Designing a Minibinder for an Aminopeptidase P N-terminal Domain

A surface crowded with carboxylates poses a chemical problem: these groups are well hydrated, and a binder must compensate for the water it displaces. The site on this aminopeptidase P N-terminal domain-containing protein, from Gammaproteobacteria, combined many such groups with an exposed strand edge and a few nonpolar side chains.

Target sequence: MKLPQADFQHRRNCLAEKMGPNSIAIIATREEMYRNRDADYKFRADSSFFYLTGFAEPEAVAVIETFDDVTDYSYSLFCRERNREMEIWNGYRAGIDGAIEEYEADEAYAIDLLDEEIIEKLLNKERLYYRIGHNAAFDARVSQWIKKANAEHRH

Starting binder, 87 residues: QRRAAVRLRRYIADEPLSAGDPERNRVVLSLRRDEAGNYRAVKARFVFLPNHPVEVERVERLPDGRLQAVLRDPRTGEVWTVPLRER

Predicted structure:
């Protein structure tokens, strides 16, 4: 059953309020969650990720940024681009435009731009909200992003 | 044609929507510009009333080049016409 986008927007509004000002949250879909229960090998979105986004595709990251006024937050979605060949074999994707038009992101990016685009978003943030411990490789990427953002801030 | 990145332009209503508390009546809009240069609202929300719905009926260009939005409260049917300022 497809939930209305208004429900997911409400959940993001609540998260932004709890985050406080000048903060950033990074919420990744995890491929381990794809193997939900029994011998099911199909992808299932991380419940925190899906709870906030309604976006059921793998290879996706949501980023919430708050500023001086938490009610004026930014919602970014990194996801797979449309790819006709892959969609013929593996099913439909929303793509960058779908992330904006169907899932109400303020910004949307191809997932392979994540390491590049996230650095600017990390600059001048007082707090990072990120759940450590579910994917060691991704945790390491986040650590490298933080180090790079701190280096750019000093100079 | 597909893009690798899309960033909406964010706007705020430049005037209070009603005679009530001006700070509580502010609306933020996220606009997408098409190839013809026309603006379409992708979403809108009250800044201080995040659960209060608001719909954008249209976005118009003023003679001075600034944008103006026609907003509607879907619960009451009230309509506002307000100039926009880019954030």
């Amino acid at each position: 059953m497809k939930l209305p986008q208004a429900d997911f927007q409400h959940r993001r509004n609540c998260l932004a309020e709890k985050m406080g000002p000048n903060s950033i949250a990074i919420i990744a879909t995890r491929e381990e969650m794809y193997r939900n229960r029994d011998a099911d090998y199909k992808f299932r979105a991380d419940s925190s990720f899906f709870y906030l986004t309604g976006f059921a595709e793998p290879e996706a990251v949501a980023v919430i940024e708050t500023f001086d006024d938490v009610t004026d937050y930014s919602y970014s979605l990194f996801c797979r681009e449309r790819n006709r060949e892959m969609e013929i074999w593996n099913g439909y994707r929303a793509g960058i435009d779908g992330a904006i038009e169907e899932y109400e992101a303020d910004e949307a990016y191809a997932i392979d731009l994540l390491d590049e685009e996230i650095i600017e978003k990390l600059l001048n943030k007082e707090r990072l909200y990120y759940r450590i411990g579910h994917n060691a490789a991704f945790d390491a990427r986040v650590s490298q992003w933080i180090k790079k953002a701190n280096a750019e801030h000093r100079h | 044609q597909r893009r690798a990145a899309v960033r909406l332009r964010r706007y705020i209503a430049d005037e209070p929507l009603s005679a009530g508390d001006p700070e509580r009546n502010r609306v933020v809009l996220s606009l997408r510009r098409d190839e013809a240069g026309n603006y379409r609202a992708v979403k809108a929300r009250f800044v201080f009333l995040p659960n209060h719905p608001v719909e954008v009926e249209r976005v118009e260009r003023l003679p001075d080049g600034r944008l103006q939005a026609v907003l509607r409260d879907p619960r009451t049917g009230e309509v506002w016409t307000v100039p926009l300022r880019e954030r």

All structures and binding changes described here were predicted by a computational model, not observed. Each mutant was made from, and compared with, the baseline, the best design up to that point. Mutations always refer to the binder.

1. Under V6L+R32E, interaction with the target was predicted to be strongly disfavoured, and no reliable pose emerged. Binder Val6 had rested against target Ile96 and Ile100, while binder Arg32 formed salt bridges with target Asp97 and Glu101. Charge reversal probably introduced repulsion, although the larger leucine may also have fitted poorly.

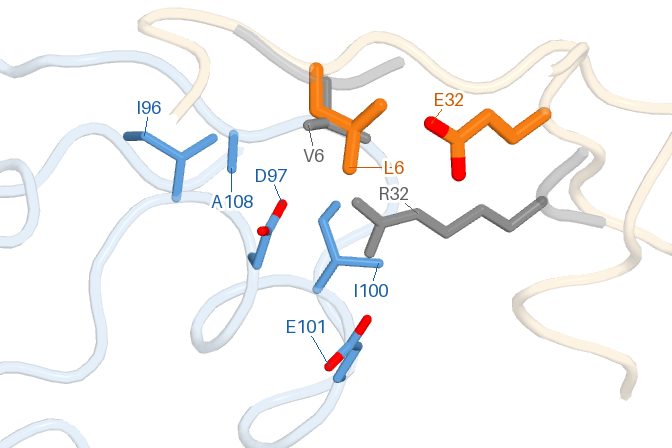
V6L+R32E near target Ile96, Asp97, Ile100 and Glu101, with old side chains gray, new ones orange and target residues blue. In every panel, a dashed line is a polar contact in that particular model; the text goes by what most predictions agree on, which may be fewer bonds.

2. Given L8E+R10Q, the model expected greatly diminished binding and could not place the binder confidently. Binder Leu8 had lain against target Ile100 and Asp106, an unpromising setting for a carboxylate. Glutamine could not reproduce the salt bridge from binder Arg10 to target Asp72.

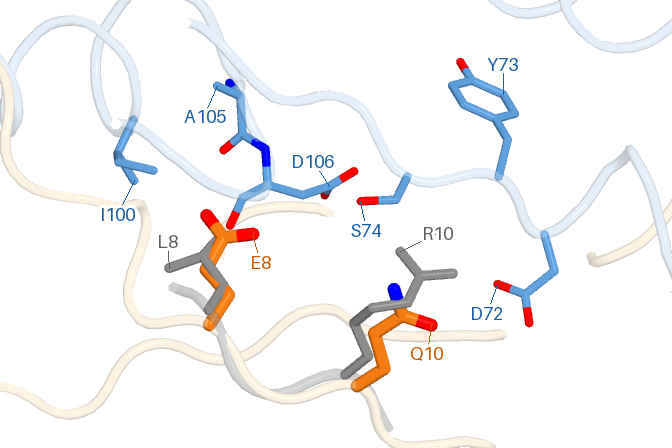
L8E+R10Q laid onto the earlier pose, near target Asp72, Tyr73, Ile100 and Asp106.

3. The predicted effect of R3M+R7L was highly unfavorable, leaving the pose uncertain. Binder Arg3 had only grazed the target, but Arg7 had packed against target Glu107 and Tyr109, hydrogen-bonded to that tyrosine and paired with Glu117. Losing these polar interactions seemed the likelier cause.

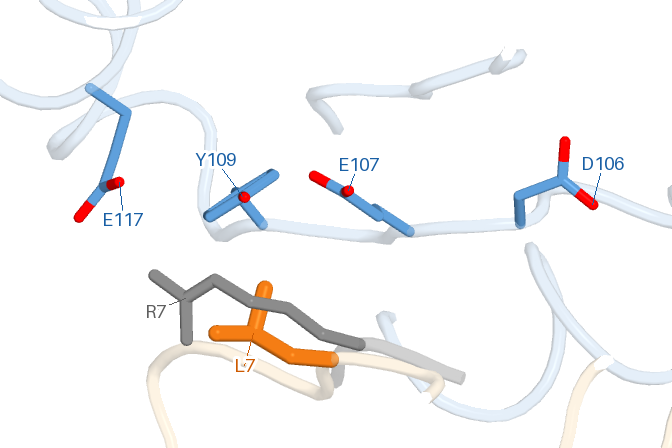
R7L near target Glu107, Tyr109 and Glu117.

4. With S30Y+A36D, the modelled interaction was much weaker, with no dependable pose. Binder Ser30 had hydrogen-bonded to target Asp106, whereas Ala36 had no steady partner. A rigid ring may have been hard to accommodate, and the added negative charge may also have hurt.

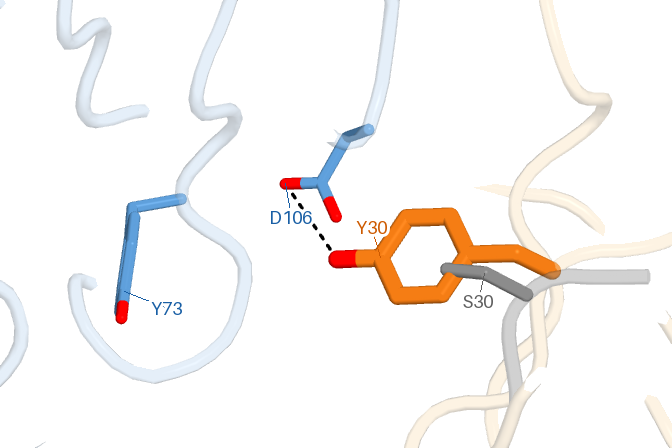
S30Y near target Tyr73 and Asp106.

5. For R7M+P50L, the model expected far poorer binding and again settled on no pose. Binder Pro50 had merely brushed target Asn13. Methionine kept much of the reach of binder Arg7 but could not pair with target Glu117, suggesting that a long nonpolar chain was insufficient.

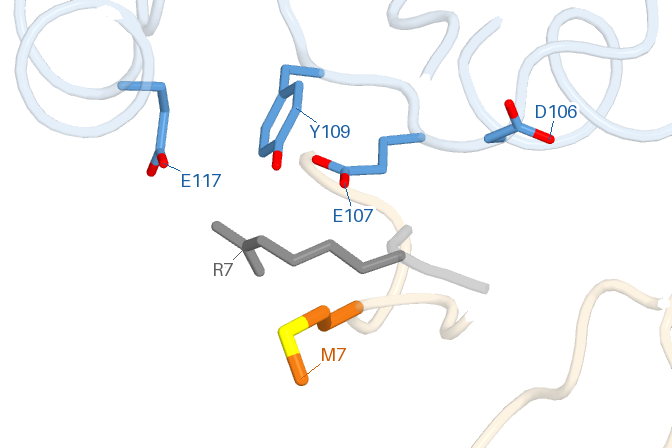
R7M near target Glu107, Tyr109 and Glu117.

6. The computed effect of A4W+K43Y was severely unfavorable, and the complex could not be modelled confidently. Binder Ala4 had shared a backbone hydrogen bond with target Ala110, and binder Lys43 a salt bridge with target Asp106. Aromatic bulk, lost charge or both could have been responsible.

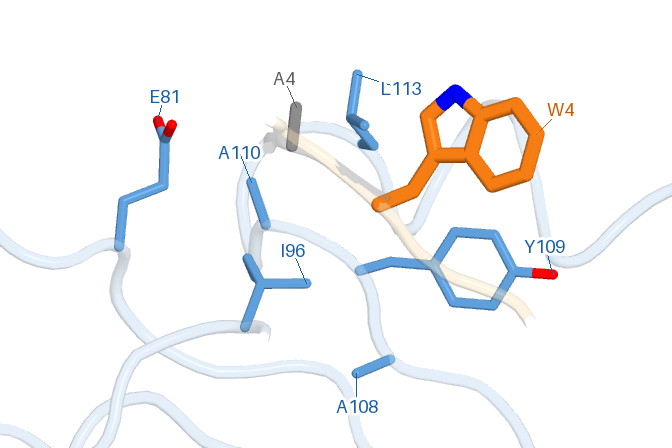
A4W near target Glu81, Ala110 and Leu113.

7. Under V28I+F48M, predicted binding was essentially unaffected. Binder Ile28 packed against target Asp72, which valine had scarcely reached, while binder Met48 lost phenylalanine's faint contact with target Thr71. Such modest nonpolar changes apparently mattered little, and the baseline stood.

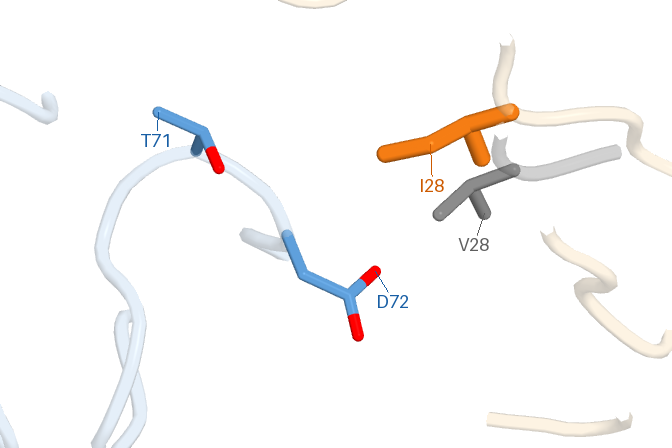
V28I near target Thr71 and Asp72.

8. Given V28K+N51H, the model expected largely unaltered binding. Binder Lys28 gained a salt bridge to target Asp106 and a hydrogen bond to the Tyr73 backbone, and binder His51 met target Ala6 and Asp7. However, the bridges from binder Arg32 to target Asp97 and binder Arg40 to target Glu101 disappeared. Gains and losses may have cancelled, and neither mutation was kept.

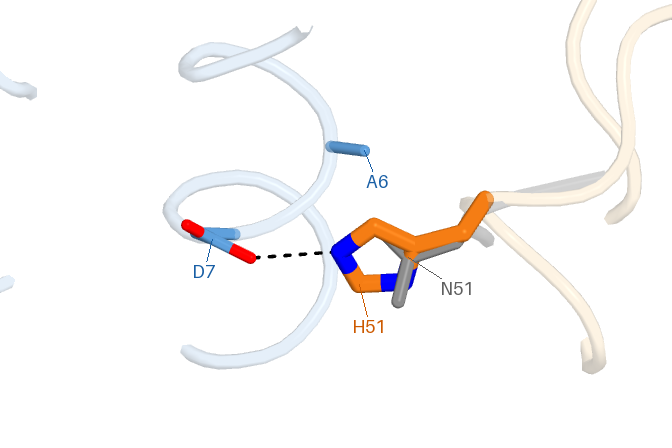
N51H near target Ala6 and Asp7, with the old binder laid onto the new pose.

9. The predicted effect of A4R+S30R was favorable, and this mutant became the baseline. Binder Arg4 kept the backbone bond to target Ala110 while adding salt bridges to Glu81 and Asp112. Where serine had hydrogen-bonded only to target Asp106, binder Arg30 bridged Asp72 and Asp106 and bonded to the Tyr73 backbone. Both long, cationic side chains suited their acidic surroundings, so neither could be credited alone.

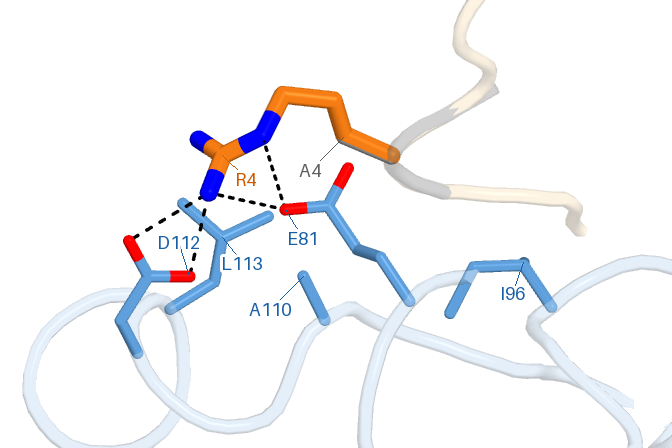
A4R near target Glu81, Ala110, Asp112 and Leu113.

10. Under L8N+R30D, interaction was predicted to be heavily disfavoured. Binder Asn8 lost leucine's packing against target Ile100 and its backbone bond to Asp106. Binder Asp30 replaced attraction to that same aspartate with like-charge proximity. Binder Arg32 and Arg40 also lost their salt bridges, suggesting that the disturbance had spread.

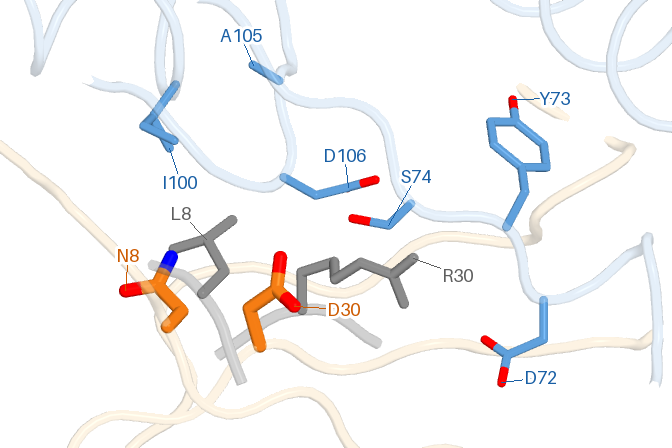
L8N+R30D near target Asp72, Ile100 and Asp106.

11. Given R10I+V42Q, the model expected diminished binding. Binder Arg10 had packed against target Phe67 and paired with Asp72, but isoleucine held neither contact. New packing between binder Gln42 and target Ile100 apparently did not compensate.

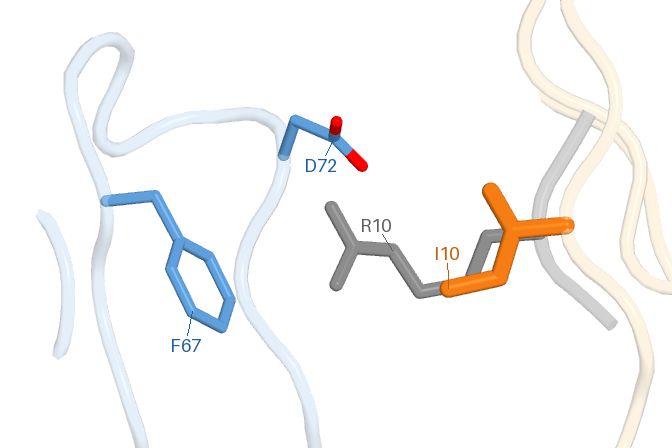
R10I near target Phe67 and Asp72.

12. The computed effect of R3P+N51D was favorable, and both mutations were carried forward. Binder Pro3 gave up the salt bridge that arginine made to target Asp97 in the baseline, and position 51 had no steady partner before or after. Binder Arg10 gained a hydrogen bond to the target Asp72 backbone, but the contacts did not readily explain the improvement. Proline may have stiffened the loop.

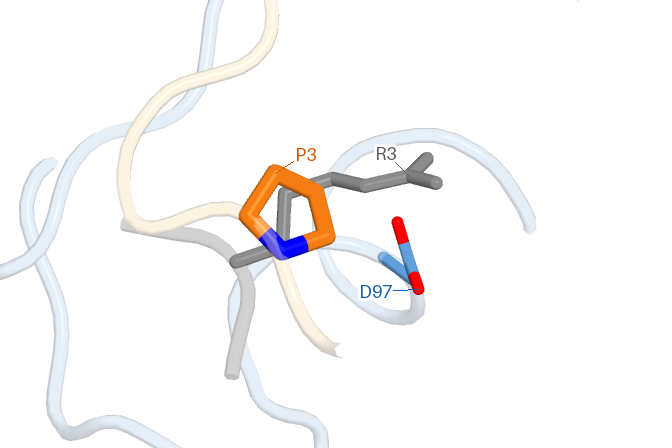
R3P near target Asp97.

13. With R7S+R32V, the modelled interaction was far weaker. Binder Ser7 still touched target Glu107 but lost Tyr109 and Glu117, while binder Val32 reached neither target Asp97 nor Glu101. Short, neutral side chains apparently could not replace arginines spanning these separate acidic patches.

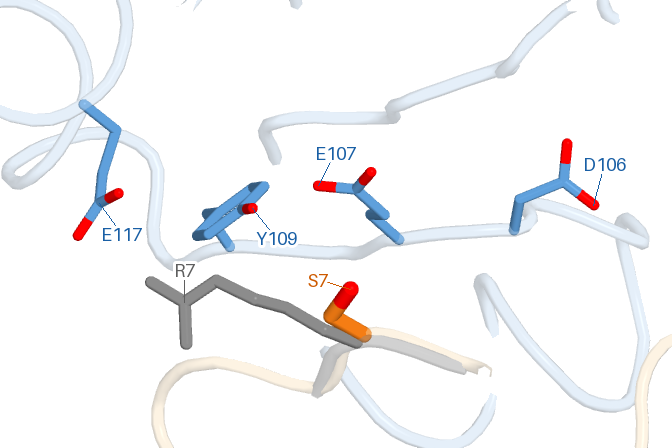
R7S near target Glu107, Tyr109 and Glu117.

14. For A5R+V47E, the model expected about the same binding, so the baseline remained. Binder Arg5 kept alanine's packing against target Tyr109 and added salt bridges to Glu116 and Glu117. Binder Glu47 lost valine's packing against target Thr71 and approached the like-charged Asp69. The effects may have offset each other, or both may have been small.

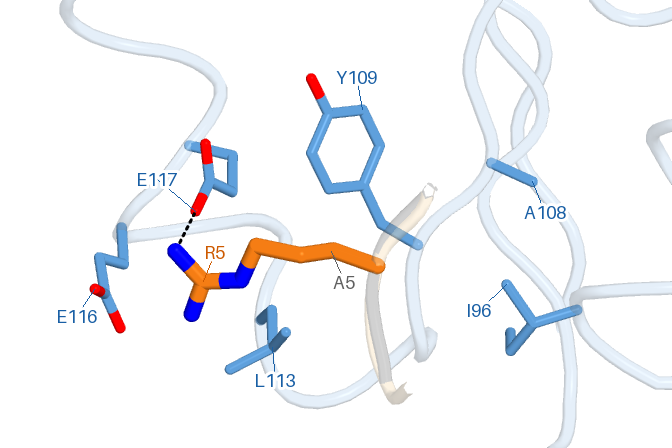
A5R near target Tyr109, Glu116 and Glu117.

15. The predicted effect of P3E+R4A was highly unfavorable. Binder Ala4 kept the backbone bond to target Ala110 but lost the bridges to Glu81 and Asp112, although binder Arg2 took these up. Binder Glu3, like proline, made only glancing contact. Removing a cation while adding an anion probably suited this acidic region poorly.

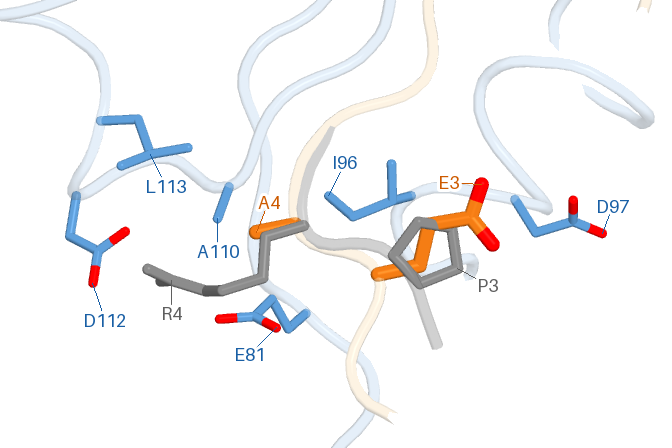
P3E+R4A near target Glu81, Asp97, Ala110 and Asp112.

16. Under R45F+V47E, interaction was predicted to be favoured, giving a new baseline. Binder Phe45 lost arginine's hydrogen bond to the target Thr71 backbone, while binder Glu47, though close to target Asp69, exchanged packing against Thr71 for a backbone hydrogen bond. Binder Pro50 and Asp51 engaged target Asn13 and His10, respectively, and binder Arg2 paired with target Asp97. The gain may therefore have come from a reseating of the binder's loops.

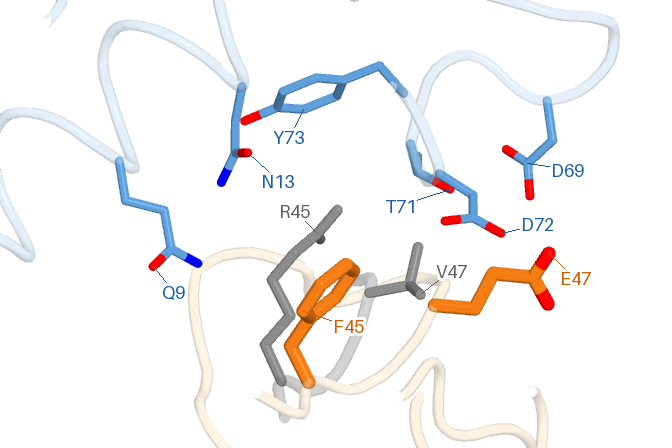
R45F+V47E near target Asn13, Asp69 and Thr71.

17. Given V6R+R72K, the model expected poorer binding, and the baseline stood. Binder Arg6 kept the backbone bond to target Ala108 and the packing against Ile100, and gained a bridge to Asp97, but lost Ile96. Binder position 72 had no steady target contact either way. Valine's compact nonpolar fit was probably worth more than another ion pair.

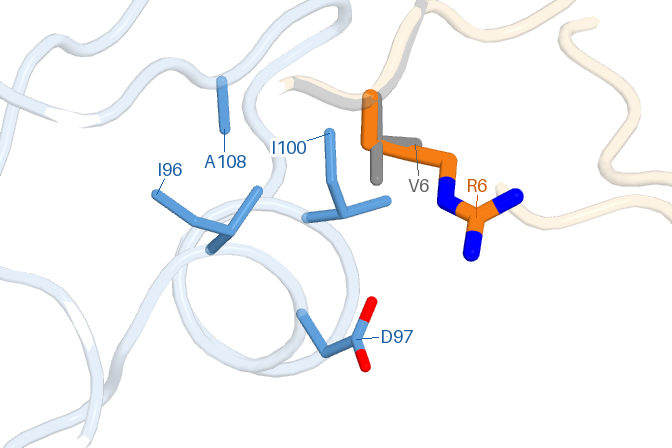
V6R near target Ile96, Asp97, Ile100 and Ala108.

18. The computed effect of R2W+R30Y was unfavorable, and neither mutation was kept. Binder Trp2 still packed against target Arg82 and removed a like-charge pairing there, but forfeited the bridge to Asp97. Binder Tyr30 lost the bridges to target Asp72 and Asp106 and the bond to Tyr73. As with S30Y, a ring seemed ill suited to position 30.

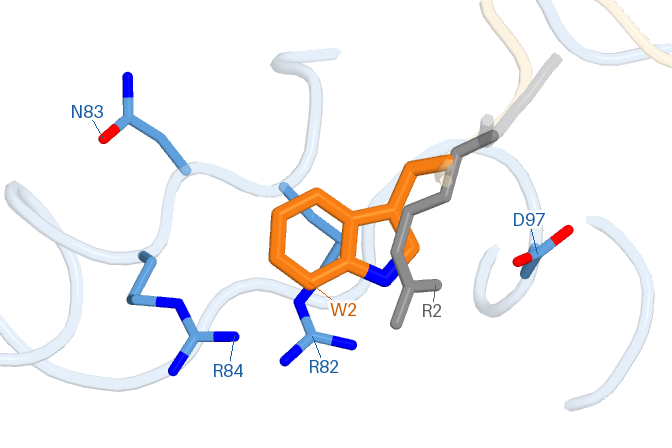
R2W near target Arg82 and Asp97.

The best design carried R3P+A4R+S30R+R45F+V47E+N51D. It was predicted to bind far better than the starting design, with a confidently modelled interface.

Final binder: QRPRAVRLRRYIADEPLSAGDPERNRVVLRLRRDEAGNYRAVKAFFEFLPDHPVEVERVERLPDGRLQAVLRDPRTGEVWTVPLRER

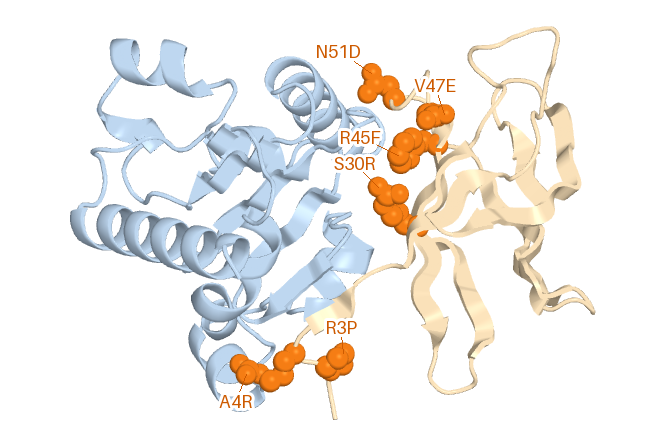
The final complex, with the target pale blue, the binder pale orange and side chains that differ from the start as orange spheres.

Because mutations came in pairs, preferences at single positions remained inferences. The predictions favored a binder whose residues 4, 6 and 8 made backbone hydrogen bonds to target Ala110, Ala108 and Asp106. Along this segment, nonpolar Val6 and Leu8 covered the patch formed by target Ile96 and Ile100.

Around that core, the predictions favored long, cationic side chains: binder Arg4 for target Glu81 and Asp112, Arg7 for target Tyr109 and Glu117, Arg10 for target Asp72, Arg30 for target Asp72 and Asp106, and Arg32 for target Asp97 and Glu101. Binder Arg40, Lys43 and Arg87 supplied further salt bridges.

The predictions argued against neutral or acidic replacements for the arginines at 4, 7, 10, 30 and 32, aromatic rings at 4 and 30, and charged or polar side chains at 6 and 8. Positive charge was not a universal remedy, however: mutants with new cations at 5 or 28 brought no net gain, and acidic residues were accommodated in the loop at 47 and 51.